A binder for this site on a Bacillota dinitrogenase iron-molybdenum cofactor biosynthesis protein faced a mixed chemical problem. Nonpolar and aromatic side chains on the target's strands lay near charged groups on a loop and a helix, so one small surface had to suit both oily and polar neighbours.

The target sequence: MGYKVAVASSDGKVVNTHFGRALNFLIFEINEDGWEFLESRENRPACSYGEHSEGGLLYSAELLADCKIVLASMIGSGAIQVLEQKGIKAFAAAGYIDELLDRLVNPKIKI

The starting design, a 92-residue minibinder: MSSEEKVEELIELIEEGIYYWGEPEKMVKVSKRIREAASRMSEEERRRAAKYAIDNYGEEYGPEIKSLLMDVFAEYFDPEEHDRLLEEIRNQ

Backbone model:
Amino acid sequence: MGYKVAVASSDGKVVNTHFGRALNFLIFEINEDGWEFLESRENRPACSYGEHSEGGLLYSAELLADCKIVLASMIGSGAIQVLEQKGIKAFAAAGYIDELLDRLVNPKIKI
Amino acid sequence: MSSEEKVEELIELIEEGIYYWGEPEKMVKVSKRIREAASRMSEEERRRAAKYAIDNYGEEYGPEIKSLLMDVFAEYFDPEEHDRLLEEIRNQ
């Protein structure tokens, strides 16, 4: 088995969504042979009806607790701190999802 | 491949992108295939495929076509430049 990566994307092509505004996360598995799509997980963004940021960040972090990595176009320091407390490394990244996942499979690949 | 065959291949990939719109697993792969095919085509060949896609799908699938054509012209990463390119193609 490999490890799971969560991706904030609105179109399934690029990492284009701010972590705190993501309505869903696309979950991929990374292993020595490549990557594969697992599922889409619905999220309750940090800014939700009648609730404020800390509850939303904790919800998202728990939703992704089985993931090692989160990719989003932007991610605030508070979200990074919450994710790291759960052992989740967060990266602000831009670009095509497949290219970014390929780099995780083989860190020497440059696109 | 002949120029005509390359254009036809790219059009078919764009059509797959429309068909699988909203399916992330499929879209990740289709987007990669579009970019790979486009990388082997001249700008003239890519414009021919884009013109066809705009004329045939642009009215009903406008946002989808705009997104898929960003993959065709990935070197135009500036959104305003990309929008002008697509309008130029529409009018050719």

All structures and outcomes here came from computational prediction, and none was measured in a laboratory.

At the start, the binder's second helix supplied most contacts. Its Pro24 lay against target Leu26 and Phe37, Glu25 against Phe37, and Val28 against Gly12, Trp35 and Asp98. Binder Met27 and Ser31 met target Lys13, while binder Lys32 reached target Asp98 and binder Arg35 formed salt bridges with target Asp98 and Glu99. From the binder's fourth helix, Ser67 and Asp71 also engaged target Lys13. Each candidate below was made from the best design so far, called the parent.

The first candidate combined the swaps E25R, A74P, F77K and H82A, and was predicted to bind more tightly. Binder Arg25 rested against target Phe37 as the glutamate had, Pro74 gave up a faint contact with target Tyr96, and the other positions stayed off the interface. A more positive binder may have suited this acidic site, but the contacts singled out no cause. All four swaps were carried forward.

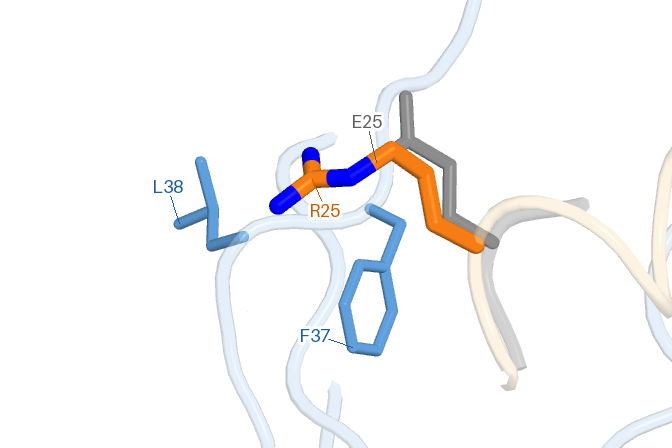
E25R near target Phe37 and Leu38, with the old side chain gray, the new one orange and target residues blue. Each close-up shows one of several predicted models, with close polar atoms joined by dashes; the text counts only contacts that most of the models share.

R25E, K32E, P63Y and M70R together were disfavored by the calculation. Binder Arg70 gained salt bridges with target Asp98 and Glu99, but Glu32 left Asp98, plausibly through repulsion, and Tyr63 found no lasting partner. The binder shifted, gaining contacts along the target's Lys13 loop while its Pro24 lost target Phe37 and its Val28 lost target Trp35 and a backbone hydrogen bond to Gly12. New salt bridges had not ensured a better interface, and the parent stayed.

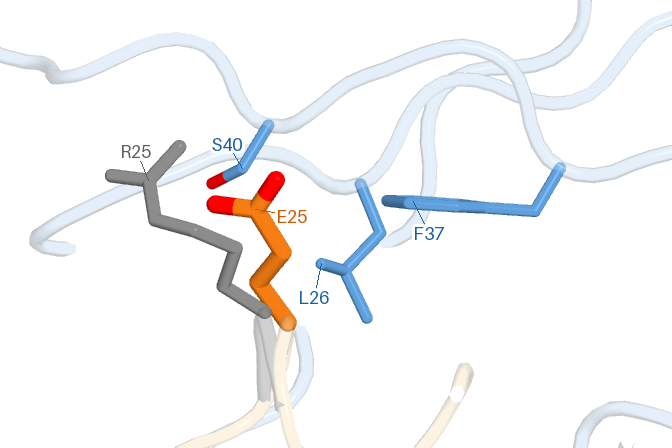
R25E near target Leu26, Phe37 and Ser40, with the parent laid onto the candidate's pose.

A candidate with K32V, R35E, L68A and M70E was predicted to bind far more weakly. It could not be placed reliably on the target, so only the parent's contacts offered clues. There, binder Arg35 had lain against target Tyr96 and paired with Asp98 and Glu99, acids that a glutamate would be expected to repel.

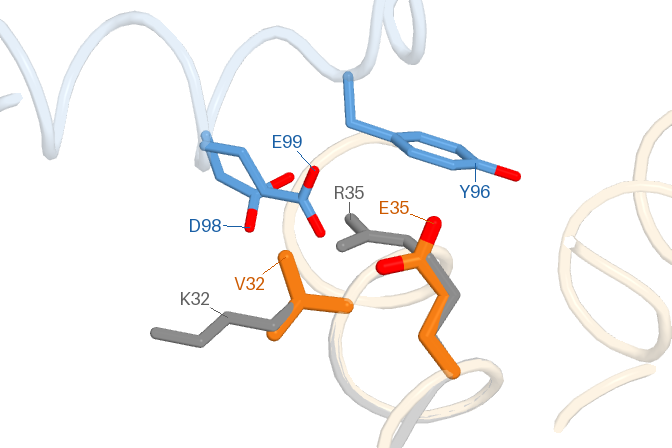
R35E and K32V on the parent's pose, near target Tyr96, Asp98 and Glu99.

R25A, L68V and D71N were predicted to destabilize the complex greatly, leaving no dependable binding geometry. Binder Asp71 had made a salt bridge with target Lys13 and a hydrogen bond with Tyr96. Asparagine has a similar shape but lacks the charge, a plausible cost, although alanine at binder position 25 also offered target Phe37 less surface.

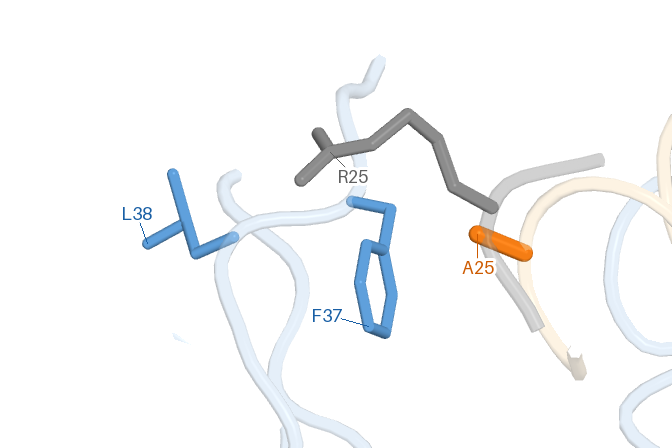
R25A on the parent's pose, near target Phe37 and Leu38.

The next candidate carried R25W, M27Y, V28Y and R35N, and the calculation strongly disfavored it. Binder Val28 had fitted against target Phe28 and Trp35, where tyrosine may have been too large. With no trustworthy placement, crowding by the new aromatic rings could not be separated from the loss of binder Arg35's charge.

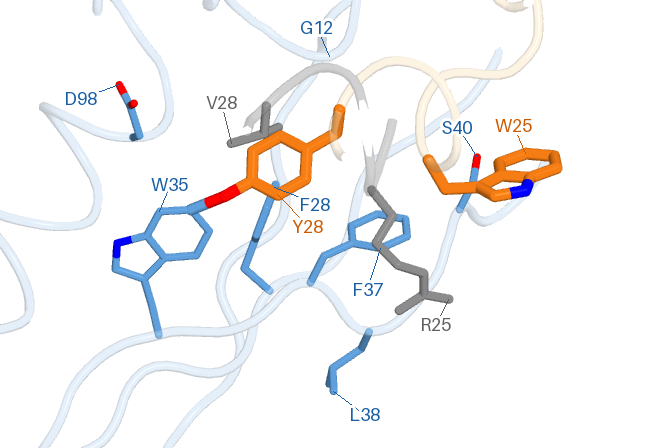
V28Y and R25W with target residues including Phe28, Trp35 and Phe37.

With V28T and R35S, binding was predicted to be much weaker and the arrangement was uncertain. Threonine resembles valine in size but would bring a hydroxyl toward the rings of target Phe28 and Trp35. Serine, short and neutral, could not reproduce the salt bridges of binder Arg35. Either swap might have been responsible.

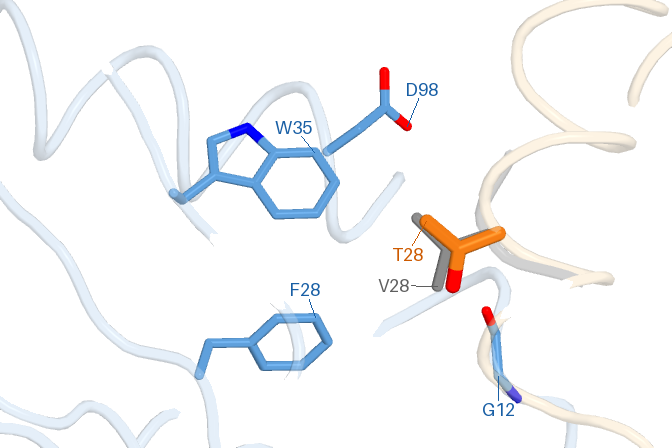
V28T on the parent's pose, near target Gly12, Phe28, Trp35 and Asp98.

P24L, R35L and L68K were heavily disfavored by the calculation, which found no convincing fit. Binder Pro24 had set its compact ring against target Leu26 and Phe37, and leucine may have fitted less neatly. The candidate also removed binder Arg35 and put a positive charge at position 68, which had grazed the similarly charged target Lys13.

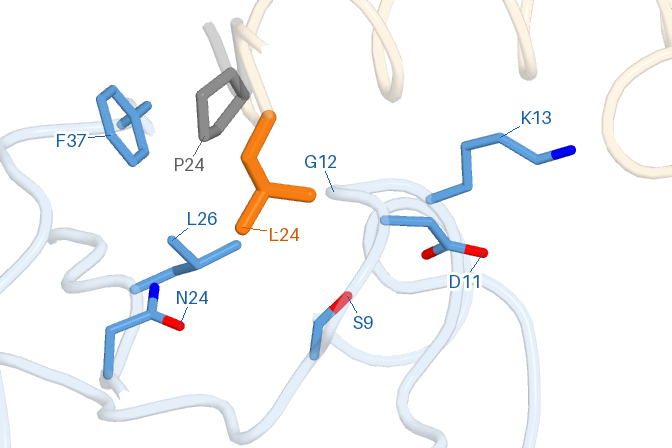
P24L on the parent's pose, with target residues including Gly12, Leu26 and Phe37.

The combination R25F, S31G and L68G was predicted to bind much more weakly, with no settled position on the target. Binder Ser31 had rested on target Lys13, and Leu68 had brushed it. Glycine removes the side chain and tends to loosen helices, so both contacting helices may have suffered. Keeping binder Arg35 was evidently not enough.

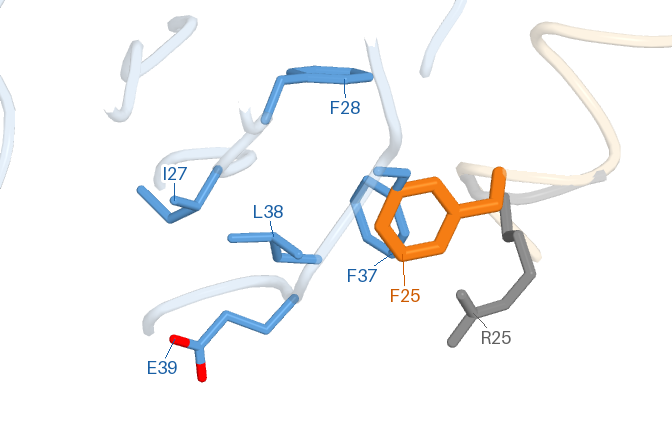
R25F on the parent's pose, with target residues including Phe28, Phe37 and Leu38.

W21M paired with L68F was predicted to destabilize the complex severely, and no reliable structure of the pair emerged. Binder Trp21, in a loop, had lain against target Asp11, whereas Leu68 hardly reached target Lys13. Losing the broad indole ring or disturbing the binder's own packing could have mattered, but these modest contacts did not explain so large a fall.

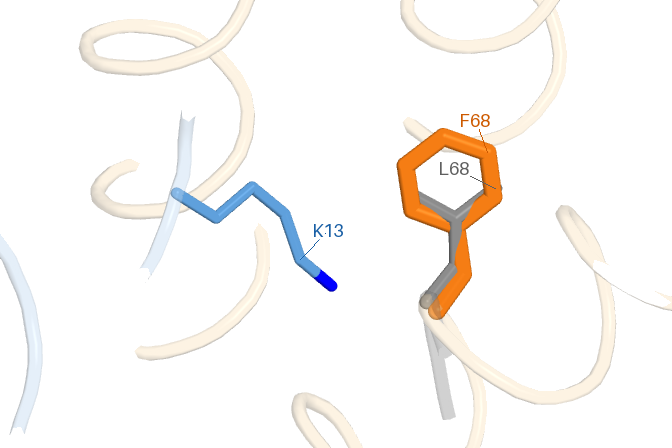
L68F beside target Lys13.

Another candidate brought together M27L, K32R, R35M and M70F, and was strongly disfavored by the calculation. Its placement was unresolved. Methionine at binder position 35 could in principle cover target Tyr96 but could not pair with Asp98 and Glu99, and an arginine at binder position 32 apparently did not compensate.

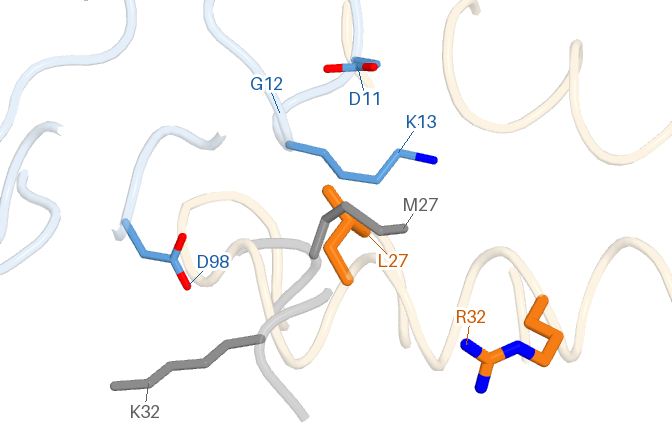
M27L and K32R near target Asp11, Gly12, Lys13 and Asp98.

For W21H, P24M, S31M and R35H, the prediction was far weaker binding with no clear orientation. The original residues had touched the target's Asp11 and Lys13, its Leu26 and Phe37, and its acidic helix, so the whole site was affected at once. Histidine, shorter than arginine and mostly neutral, was probably a poor partner for those acids.

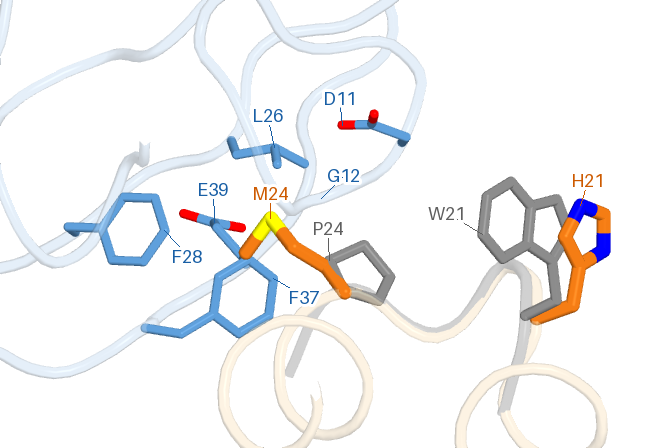
P24M and W21H on the parent's pose, with target residues including Asp11, Leu26 and Phe37.

R35S with D71E was predicted to destabilize the complex greatly, leaving the binder's position in doubt. Glutamate kept the charge of binder Asp71, though its extra length might have misaligned the bonds to target Lys13 and Tyr96. Because binder Arg35 was lost too, the effect of that length remained unknown.

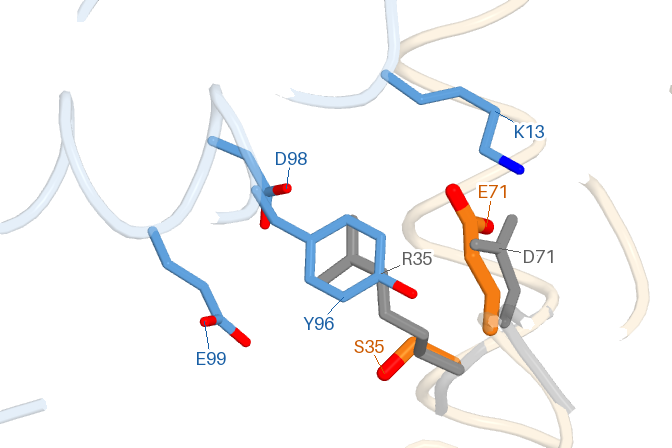
D71E and R35S on the parent's pose, near target Lys13, Tyr96, Asp98 and Glu99.

The candidate with V28I, P63E and M70R was favored by the calculation. Binder Ile28 stayed against target Phe28 and Trp35, where its extra carbon may have filled space better, although valine's backbone hydrogen bond to Gly12 was gone. Binder Lys32 loosened from target Asp98, Glu63 made no lasting contact, and Arg70 only brushed target Tyr96, as methionine had, without the salt bridges seen in the shifted complex. No swap could be credited alone, and all three entered the new parent.

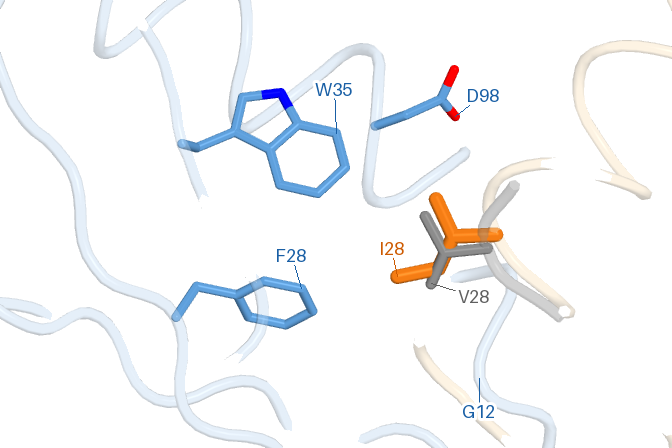
V28I near target Gly12, Phe28, Trp35 and Asp98.

R25Y, R35K and L68Y were predicted to bind far more weakly than this parent, with no credible arrangement. Binder Arg25 had been hydrogen bonded to the backbone of target Phe37, a bond tyrosine might not reproduce. Lysine preserved the charge at binder position 35 but lacked arginine's flat, branched end, which suits bridging neighbouring acids. Shape may therefore have mattered, though either tyrosine could also have been responsible.

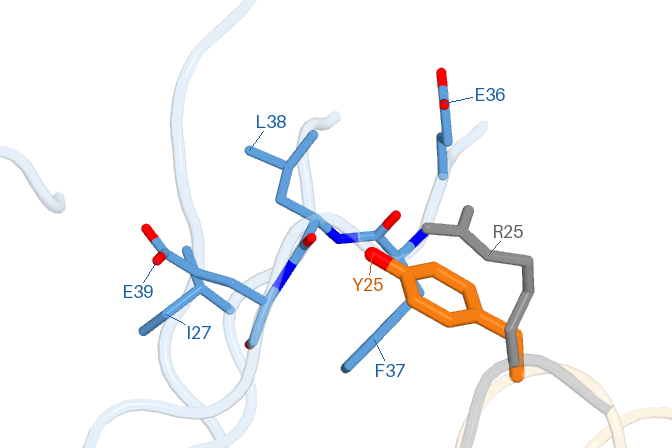
R25Y on the parent's pose, with target residues including Glu36, Phe37 and Leu38.

A candidate bearing P24R, K32Q and R35E was sharply disfavored by the calculation and could not be positioned with confidence. It put a charge where binder Pro24 had met the nonpolar target Leu26 and Phe37, and an acid opposite target Asp98 and Glu99. Both were plausible mismatches, whereas binder Lys32 had little contact left to lose.

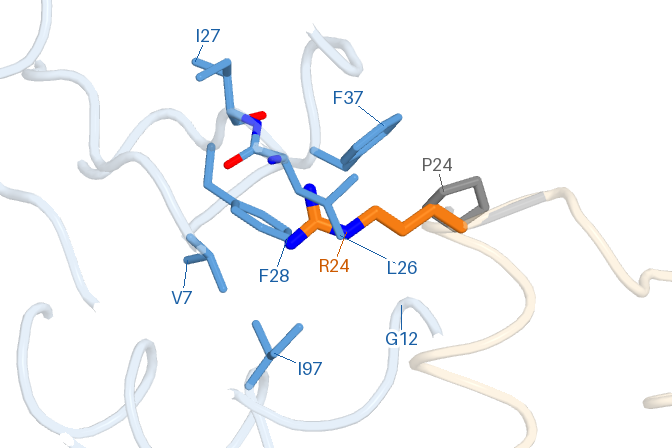
P24R on the parent's pose, with target residues including Leu26, Phe28 and Phe37.

M27L and L86I together were predicted to stabilize the complex. Binder Leu27 lay against target Lys13 just as methionine had, and position 86 stayed off the interface, so the contacts did not explain the gain. The less flexible leucine may have suited the lysine's hydrocarbon stem. Its earlier appearance in a disfavored candidate showed why a group's outcome cannot be assigned to each member. Both swaps were kept.

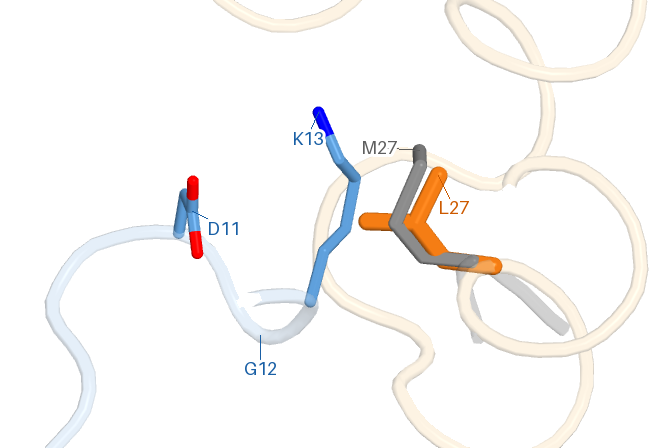
M27L near target Asp11, Gly12 and Lys13.

With K29E and D71N, the binder was predicted to bind much more weakly and had no secure placement, so the parent was retained. Binder Lys29 had lacked a steady target partner, which cast suspicion on the lost salt bridge between binder Asp71 and target Lys13. That agreed with the earlier D71N candidate, although the charge reversal at position 29 could have contributed.

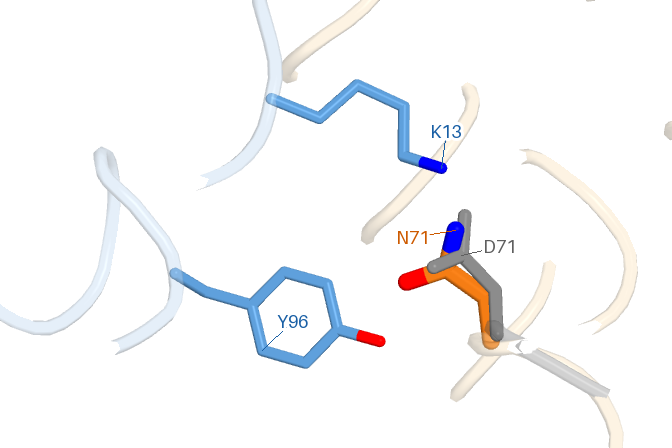
D71N on the parent's pose, near target Lys13 and Tyr96.

The best design overall thus carried E25R, M27L, V28I, P63E, M70R, A74P, F77K, H82A and L86I. It was predicted to bind far more tightly than the start, with a confidently modelled interface.

Its sequence: MSSEEKVEELIELIEEGIYYWGEPRKLIKVSKRIREAASRMSEEERRRAAKYAIDNYGEEYGEEIKSLLRDVFPEYKDPEEADRLIEEIRNQ

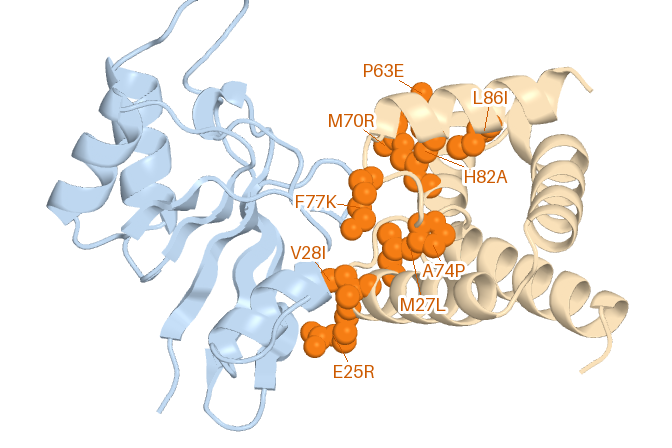
The whole final complex, with the target pale blue, the binder pale orange and side chains that differ from the start as orange spheres.

Taken together, the predictions favored complementary charges around a compact nonpolar patch. Binder position 35 called for arginine, lying on target Tyr96 and pairing with Asp98 and Glu99. Position 71 called for aspartate, bonded to target Lys13 and Tyr96. Binder Leu27 and Ser31 also lined target Lys13, while Ser67, never varied, hydrogen bonded to it and to Asp11. The nonpolar patch comprised binder Pro24 against target Leu26 and Phe37, and binder Ile28 against target Phe28, Trp35 and Ile97. Alongside, binder Arg25 paired with target Glu36 and bonded to the Phe37 backbone, and binder Trp21 covered target Asp11.

The calculation disfavored every candidate that replaced binder Arg35, Asp71, Pro24, Ser31, Trp21 or the scarcely contacting Leu68, though always alongside other swaps. Within that limit, the predictions favored keeping those residues, avoiding acids opposite the target's acidic helix, polar or aromatic groups at position 28 and glycine in the contacting helices, and refining the packing through small aliphatic changes.